# Substitutions in a nanobody against a gammaproteobacterial transcriptional regulator

Target, a transcriptional regulator from Gammaproteobacteria: MRNSTASQKKQSKGSSGNWHRADIVAALHKRGLTLASLSRSHGLAPRTLNNALERHYPRAERIIAGALDTIPETLWPERYELKTGQKSK

Starting nanobody, numbered sequentially along the chain: QVQLVESGGGMVQPGGSLRLSCAASGFTDEVILSSWVRRAPGKGPEWVSTIFHRSGIPDYADSVKGRFTISRDNAKNTLYLQMNSLKPEDTALYYCAKLVGSDSEAFDYWGQGTQVTVSS

Folding the sequences together gives this model.
Amino acid sequence: MRNSTASQKKQSKGSSGNWHRADIVAALHKRGLTLASLSRSHGLAPRTLNNALERHYPRAERIIAGALDTIPETLWPERYELKTGQKSK
Amino acid sequence: QVQLVESGGGMVQPGGSLRLSCAASGFTDEVILSSWVRRAPGKGPEWVSTIFHRSGIPDYADSVKGRFTISRDNAKNTLYLQMNSLKPEDTALYYCAKLVGSDSEAFDYWGQGTQVTVSS
């Protein structure tokens, strides 16, 4: 229990750093989820959501973040903080 | 036994409305999200909408945003899709899907689908 909290503390402090992809995958696994399972439940090819780990992909980011009960800005602050004054297209 | 049963499909004229239902039973683990996915003739699956159960936040494909509304009734254990301003391109078999997470693995469950046909 406490080891999980310490790991999340690094991620949940979400100041200027994106979560590492390994931490996102681990958080999903702790809930019994995988990127593949999230892809299947959205009618997507099994690796479609993996693209959000590599680059800005707003739809995939919303799916992943929603599954973790958070918002994309928490997981990938660098992808969103630079654009807070503009609407995403 | 987990069951998902869609209903509410039918034939409707362009501009019309339908409300799809997905009645769920038999779930013993927490449902994380529910989705509507459709398959038009000769096409692969197309995501329509998702609702995340804890937050209640909905999300929609661009093609349906503003016309479709996803919602849940927890008391009836039923997922809904209100479809307004229907267009011929909305013609498809609509499936509900639910994603359940457990300590050991994720399970996605699917209904049989309900047909929506939009034609003049």
């Amino acid at each position: 229990m406490r080891n999980s909290t310490a790991s999340q503390k690094k991620q949940s402090k979400g100041s200027s750093g994106n979560w590492h992809r390994a931490d996102i995958v681990a958080a999903l696994h702790k809930r019994g989820l995988t990127l593949a399972s999230l892809s299947r439940s959205h009618g997507l090819a099994p690796r479609t959501l993996n693209n959000a780990l590599e680059r800005h992909y707003p739809r995939a980011e919303r799916i992943i973040a929603g599954a973790l009960d958070t918002i994309p800005e928490t997981l990938w602050p660098e992808r969103y903080e630079l654009k807070t004054g503009q609407k995403s297209k | 036994q987990v069951q998902l049963v869609e209903s509410g499909g039918g034939m409707v004229q362009p501009g019309g409305s339908l409300r799809l239902s997905c009645a769920a039973s038999g779930f013993t683990d927490e449902v994380i999200l529910s989705s509507w996915v459709r398959r038009a003739p000769g096409k692969g699956p197309e995501w329509v909408s998702t609702i995340f159960h804890r937050s209640g936040i909905p999300d929609y494909a661009d093609s349906v945003k503003g016309r479709f509304t996803i919602s849940r009734d927890n008391a009836k254990n039923t997922l809904y899709l209100q479809m307004n301003s229907l267009k011929p391109e909305d013609t498809a078999l609509y499936y509900c899907a639910k994603l359940v997470g457990s300590d050991s693995e994720a399970f996605d469950y699917w209904g049989q689908g309900t047909q929506v046909t939009v034609s003049s």

All structures, and every verdict on whether binding rises, falls or holds, are computed rather than measured.

## 1. L99V+S102T

In the binder's CDR3, Leu99 rests against target Leu33, Ser37, Leu38 and Ser41, while Ser102 grazes target Arg31 and Gly32. Next to the parent, here the starting nanobody, this design is predicted to bind far worse and is dropped. It has no reliable placement on the target. Valine may be too short to replace leucine, though the two substitutions are not separated.

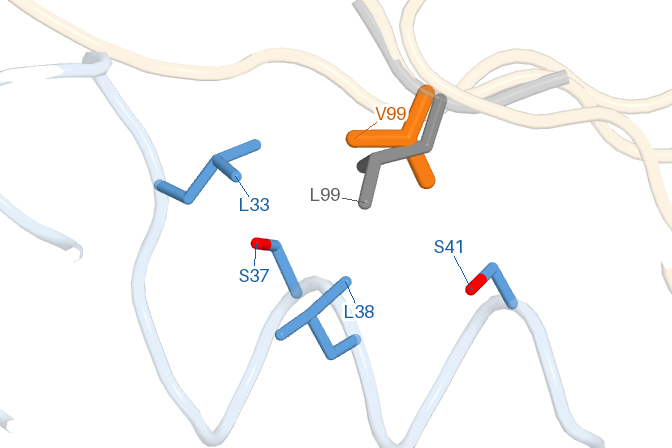
L99V, with the old side chain gray, the new one orange, and target Leu33, Ser37, Leu38 and Ser41 blue. Throughout, dashed lines are the polar contacts of just the one model drawn; the text goes by what most predictions agree on, which may be fewer bonds.

## 2. L33I

The binder's own Leu33, in CDR1, lies against target His42. Predicted binding after L33I is far worse than that of the parent, so leucine stays. The new contacts are uncertain. Isoleucine matches leucine in size and hydrophobicity but branches nearer the backbone, which suggests that shape matters here.

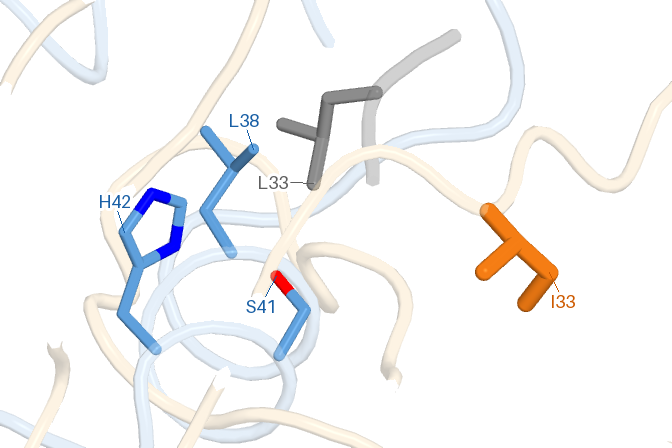
L33I overlaid on the parent's pose, with target Leu38, Ser41 and His42.

## 3. T50Q+A106I

Binder Thr50 in CDR2 touches and hydrogen-bonds to target His42. Binder Ala106 in CDR3 contacts target Leu33 and shares a backbone-to-backbone hydrogen bond with target Gly32. The bottom line is much poorer predicted binding, and neither substitution is kept. No dependable pose emerges. Both side chains grow, so either could push a hydrogen bond out of alignment.

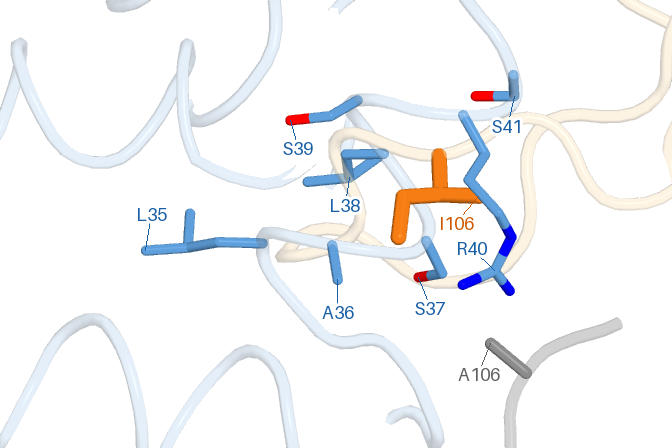
A106I superimposed on the parent's pose, with target Leu35 through Ser41.

## 4. L33N+D59S

Binder Leu33 meets target His42, and Asp59 in CDR2 forms a salt bridge with target Arg62. Taken as a pair, these substitutions appear to strongly disfavor modelled binding, and the parent stands. The binding geometry is unresolved. Asparagine makes a hydrophobic contact polar and serine removes the charge that pairs with arginine; either could account for the loss.

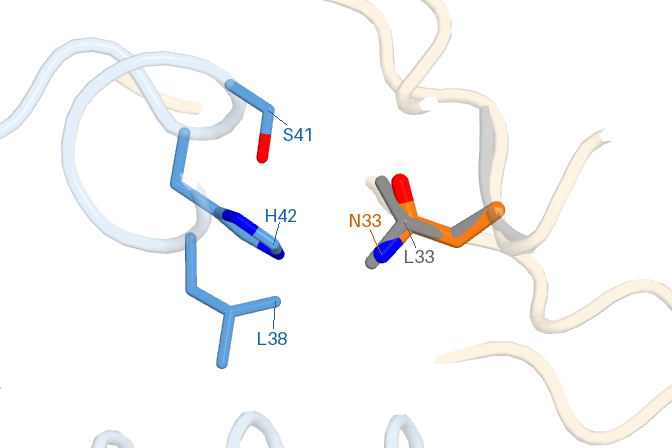
L33N placed on the parent's pose, beside target Leu38, Ser41 and His42.

## 5. S102G+D108W

Binder Ser102 only brushes target Arg31 and Gly32, whereas Asp108, also in CDR3, lies against target Arg40 in a salt bridge. With both substituted, binding is expected to fall sharply relative to the parent, which is retained. The new residues cannot be placed with confidence. Trading a charge pair for a bulky, neutral ring is a plausible cause, although glycine could also loosen the loop.

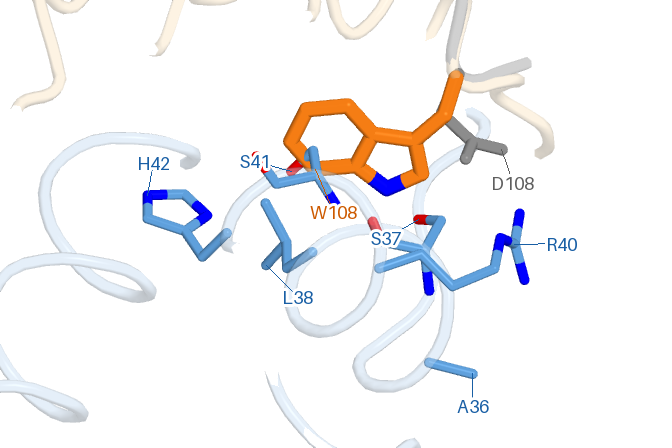
D108W overlaid on the parent's pose, with target residues including Ser37, Arg40 and Ser41.

## 6. R54A+S102W

Binder Arg54 in CDR2 forms a salt bridge with target Asp69 but also sits near the like charge of target Arg31. Binder Ser102 skims target Arg31 and Gly32. Next to the parent, this design is predicted to bind worse and is set aside. Its pose is uncertain. Losing the salt bridge may outweigh any relief from repulsion, but the tryptophan's share is unknown.

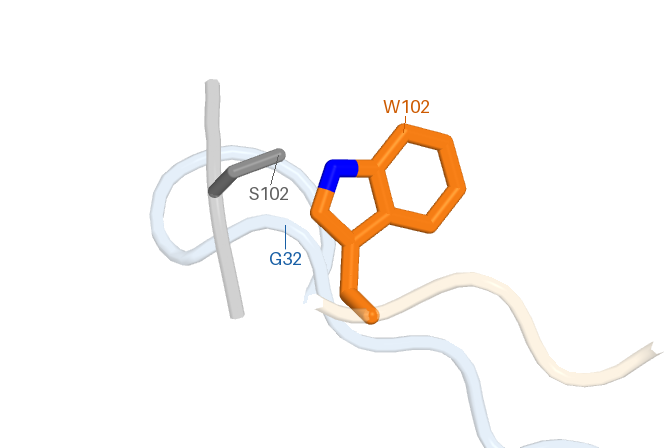
S102W superimposed on the parent's pose, with target Gly32.

## 7. R54Y

Binder Arg54, paired with target Asp69 and close to target Arg31, now changes alone. Computed binding after R54Y is far worse than that of the parent, so arginine remains. No trustworthy contacts are available. Tyrosine, like alanine, cannot form a salt bridge, so both designs are consistent with a need for positive charge here.

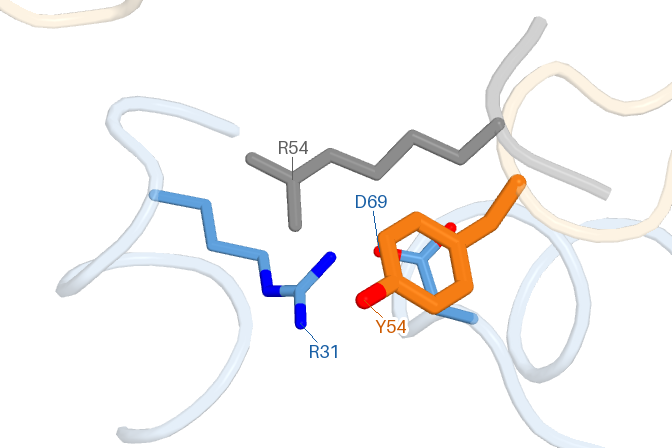
R54Y placed on the parent's pose, with target Arg31 and Asp69.

## 8. L33M

Binder Leu33, against target His42, becomes an unbranched, more flexible methionine. The verdict on L33M is much poorer predicted binding, and it is discarded. The complex has no well-defined arrangement. As with isoleucine, hydrophobicity alone seems insufficient to stand in for leucine.

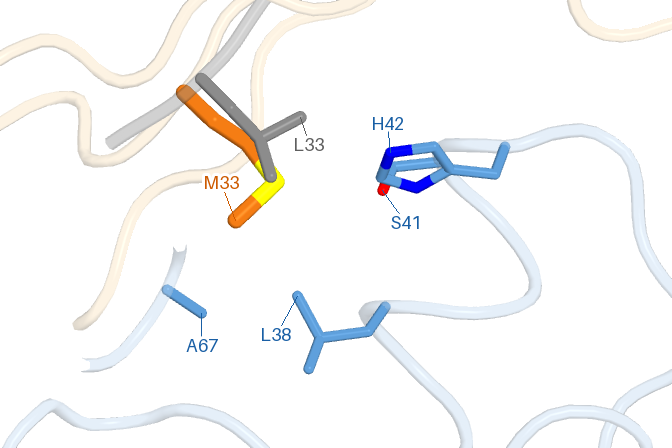
L33M with target Leu38, Ser41, His42 and Ala67.

## 9. F52H

Binder Phe52 in CDR2 covers Ile63, Gly66 and Ala67 on a target helix. On its own, F52H appears to strongly disfavor predicted binding, so phenylalanine is kept. Where the histidine would sit is unclear. This target patch is nonpolar, and a smaller, polar ring would probably cover it less well while finding few hydrogen-bond partners.

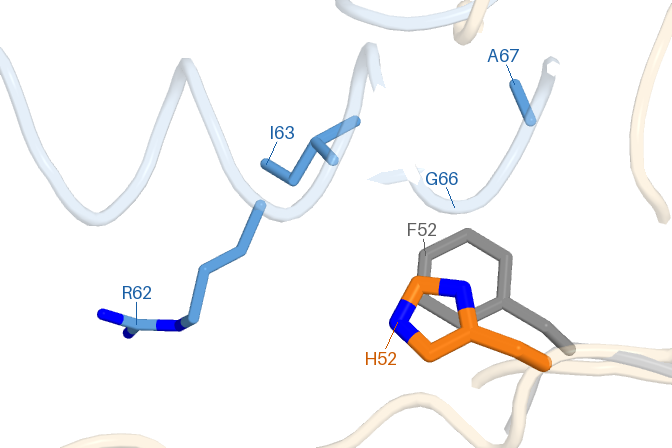
F52H overlaid on the parent's pose, with target Arg62, Ile63, Gly66 and Ala67.

## 10. G101M+S102Y

In the binder's CDR3, Gly101 lightly touches target Arg31, Gly32 and Leu33, and Ser102 grazes the first two. Once both are enlarged, binding is expected to drop steeply relative to the parent, and neither is carried forward. No credible pose results. Two large neighbors might crowd the loop, but the faint original contacts do not explain the loss.

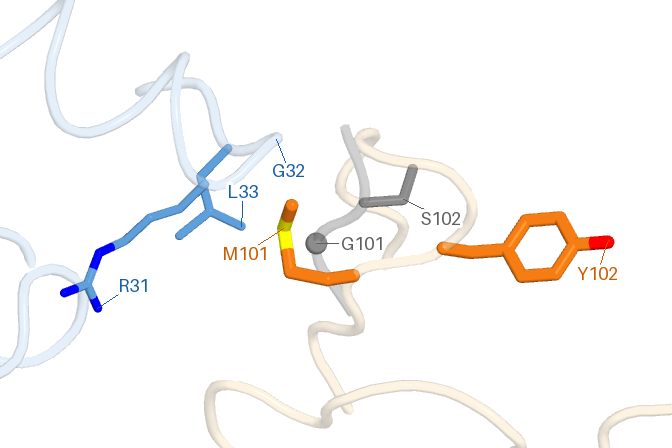
G101M+S102Y superimposed on the parent's pose, with target Arg31, Gly32 and Leu33.

## 11. L33F

An aromatic ring replaces binder Leu33 beside target His42. Compared with the parent, the L33F design is predicted to bind far worse and is not adopted. Its contacts remain undetermined. Phenylalanine can stack with histidine in principle, but its broad, rigid ring may not fit a space suited to leucine.

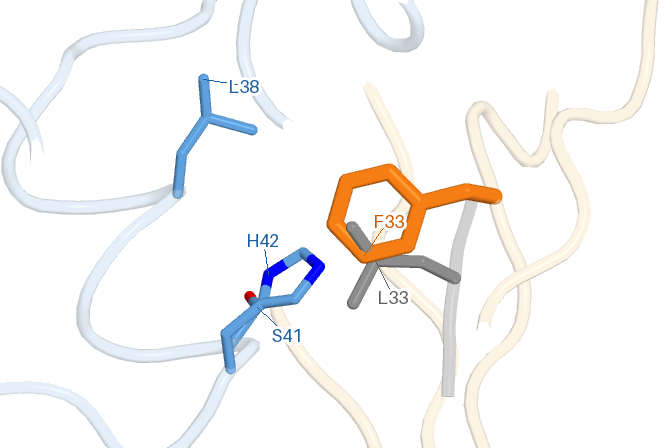
L33F with target Leu38, Ser41 and His42.

## 12. F52H+D108Q

Binder Phe52 lies over target Ile63, Gly66 and Ala67, and binder Asp108 pairs with target Arg40. Modelled binding after F52H+D108Q is far worse than that of the parent, which stays in place. The binder's position is unreliable. Glutamine gives up the negative charge, but F52H alone already causes a large loss, so this design says little about D108Q.

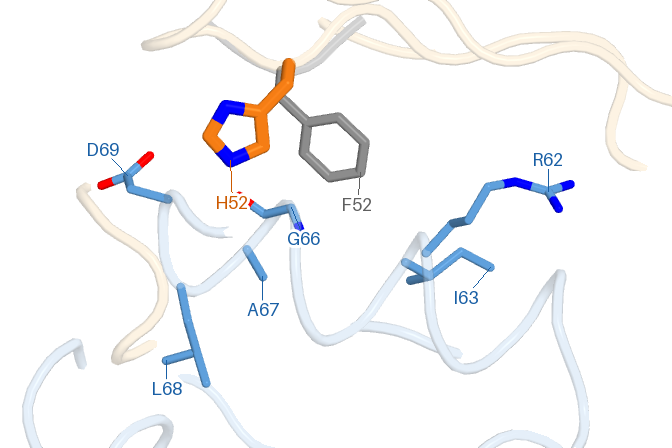
F52H placed on the parent's pose, with target residues including Ile63, Gly66, Ala67 and Asp69.

## 13. L99H

Binder Leu99 nestles among target Leu33, Ser37, Leu38 and Ser41. The bottom line on L99H is much poorer computed binding, so leucine is retained. There is no convincing pose to inspect. A flat, polar ring probably suits the two target leucines poorly, and the earlier valine design is compatible with a preference for leucine's reach as well.

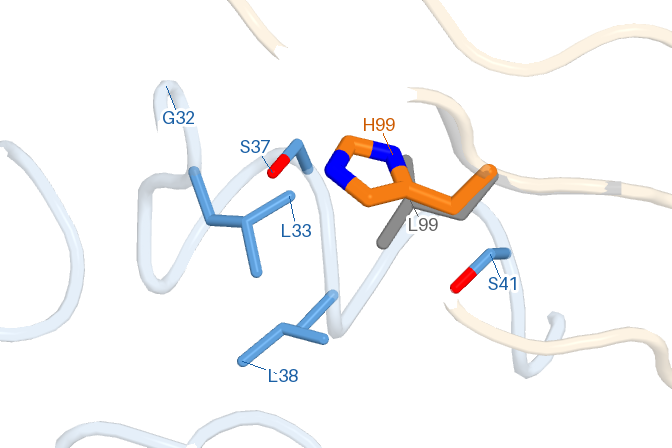
L99H overlaid on the parent's pose, with target Gly32, Leu33, Ser37, Leu38 and Ser41.

## 14. G101L+S104G

Binder Gly101 has only glancing contact with target Arg31, Gly32 and Leu33, and Ser104, further along CDR3, has no consistent partner. Taken together, the substitutions appear to favor predicted binding, and this design becomes the parent.

Binder Leu101 now rests on target Gly32, which binder Gly104 also brushes, and binder Asp108 gains contact with target Ser41. In exchange, binder Leu99 and Ala106 no longer press against target Leu33, nor binder Arg54 against target Asp69, although that salt bridge survives. Glycine leaves the target backbone exposed, so leucine may help by covering it, while S104G may let the loop adjust. Neither substitution can be credited alone.

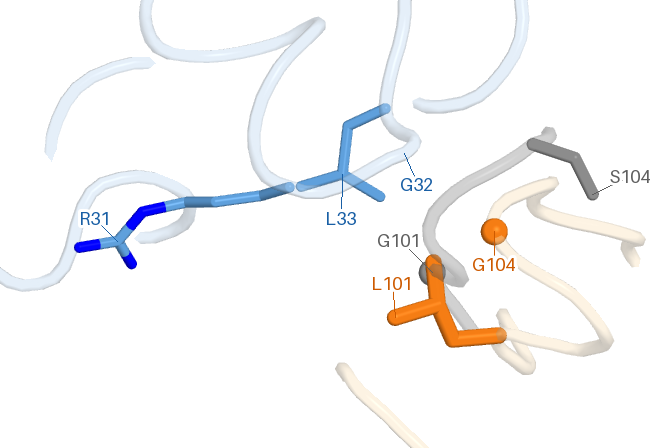
G101L+S104G with target Arg31, Gly32 and Leu33.

## 15. F52R+D108Y

In the new parent, binder Phe52 still covers target Ile63, Gly66 and Ala67, and binder Asp108 touches target Ser41 while pairing with target Arg40. With both replaced, binding is expected to decrease greatly relative to the parent, and the design is dropped. Its geometry is uncertain. Arginine would bring charge to a nonpolar patch and tyrosine would remove it from a salt bridge, so either may be responsible.

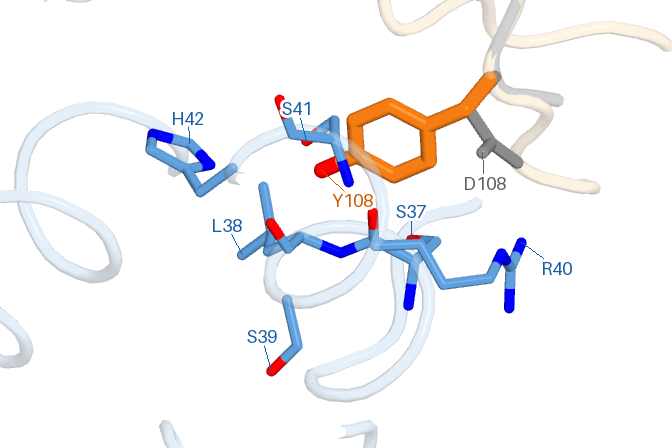
D108Y superimposed on the parent's pose, with target Ser37 through His42.

## 16. S35N+L99S

Binder Ser35 in CDR1 hydrogen-bonds to the backbone of target Ser41, and binder Leu99 contacts target Ser37, Leu38 and Ser41. Next to the parent, this design is predicted to bind far worse and is not kept. No reliable contacts can be read. Serine likely forfeits leucine's nonpolar packing, and asparagine may be too long to preserve the hydrogen bond.

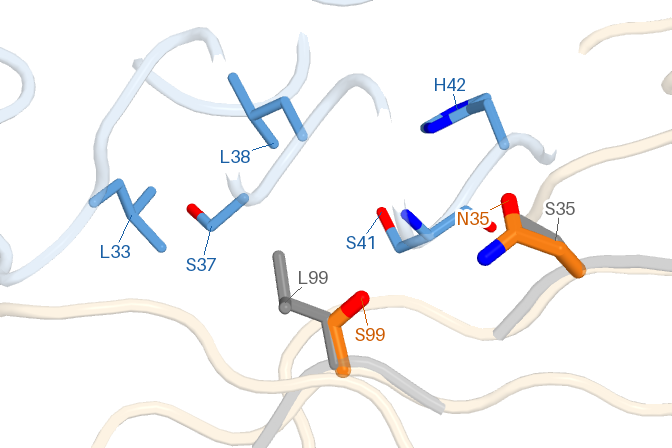
S35N+L99S placed on the parent's pose, with target Leu33, Ser37, Leu38, Ser41 and His42.

## 17. L33F+F52W

Binder Leu33 adjoins target His42, and binder Phe52 sits on target Ile63, Gly66 and Ala67. Predicted binding after enlarging both is far worse than that of the parent, which stands. The pose is again unresolved. L33F alone is very costly in the starting nanobody, so tryptophan's own effect remains open.

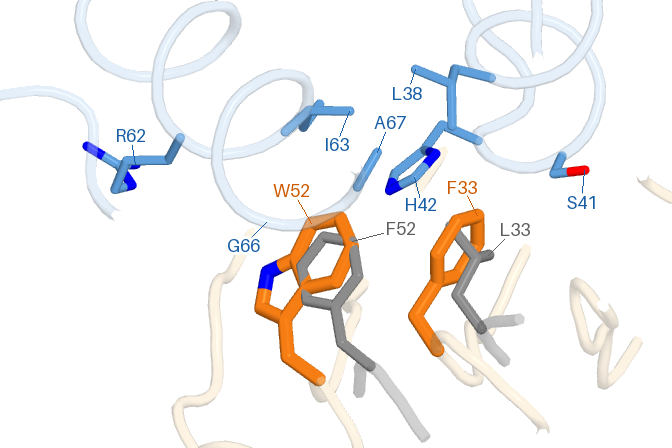
L33F+F52W with target residues including His42, Ile63, Gly66 and Ala67.

## 18. S35T

Binder Ser35, hydrogen-bonded to the backbone of target Ser41, gains a methyl group. The verdict on S35T is improved predicted binding over the parent, and it is carried forward. Thr35 keeps the hydrogen bond and also meets target His42. The likely benefit is that threonine preserves the hydroxyl while adding a little nonpolar surface beside the histidine.

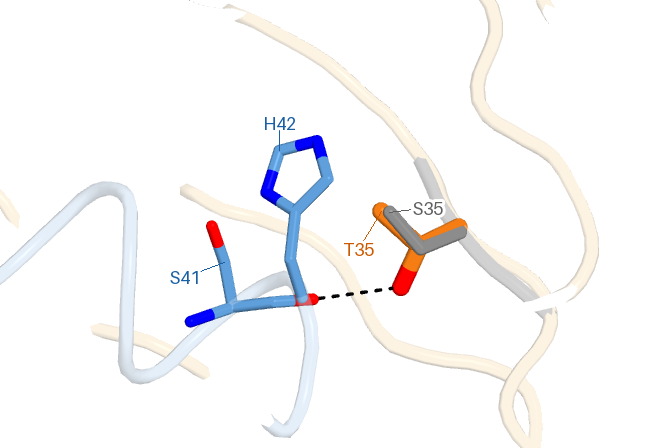
S35T with target Ser41 and His42.

## The resulting design and what the target wants

The best design carries S35T+G101L+S104G: QVQLVESGGGMVQPGGSLRLSCAASGFTDEVILSTWVRRAPGKGPEWVSTIFHRSGIPDYADSVKGRFTISRDNAKNTLYLQMNSLKPEDTALYYCAKLVLSDGEAFDYWGQGTQVTVSS

It is predicted to bind far better than the starting nanobody, with moderate confidence in the modelled interface.

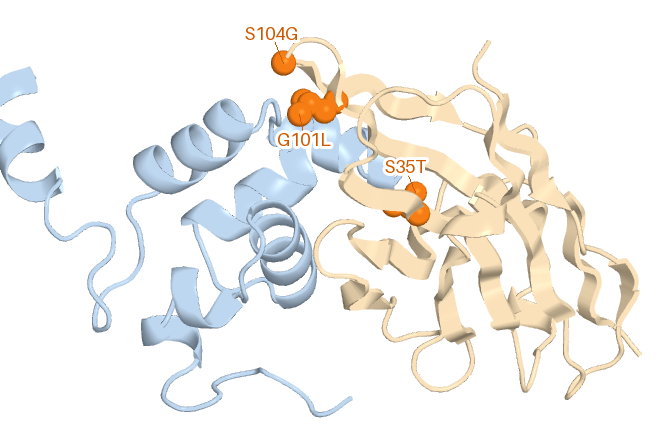
The whole final complex, with the target pale blue, the binder pale orange and the side chains that differ from the start as orange spheres.

The predictions favor a binder that closely surrounds target Ser41 and His42. Binder Leu33, Thr35 and Thr50, with framework Val37 and Trp47, gather around the histidine, while binder Thr35, Leu99, Asp108 and Trp110 meet the serine. Leucine is favored at binder positions 33 and 99, and threonine over serine at 35.

Around this center, they favor a nonpolar aromatic at binder position 52 over target Ile63, Gly66 and Ala67. They also favor keeping binder Arg54, Asp59 and Asp108 opposite target Asp69, Arg62 and Arg40, respectively, although only Arg54 is tested alone. At target Gly32, the preferred CDR3 keeps the backbone hydrogen bond from Ala106 and combines Leu101 with Gly104.

The predictions argue against reshaping binder Leu33, even conservatively, putting polar side chains at binder positions 52 or 99, or neutralizing the salt bridges. They favor modest additions of packing that leave the existing hydrogen bonds and charge pairs intact.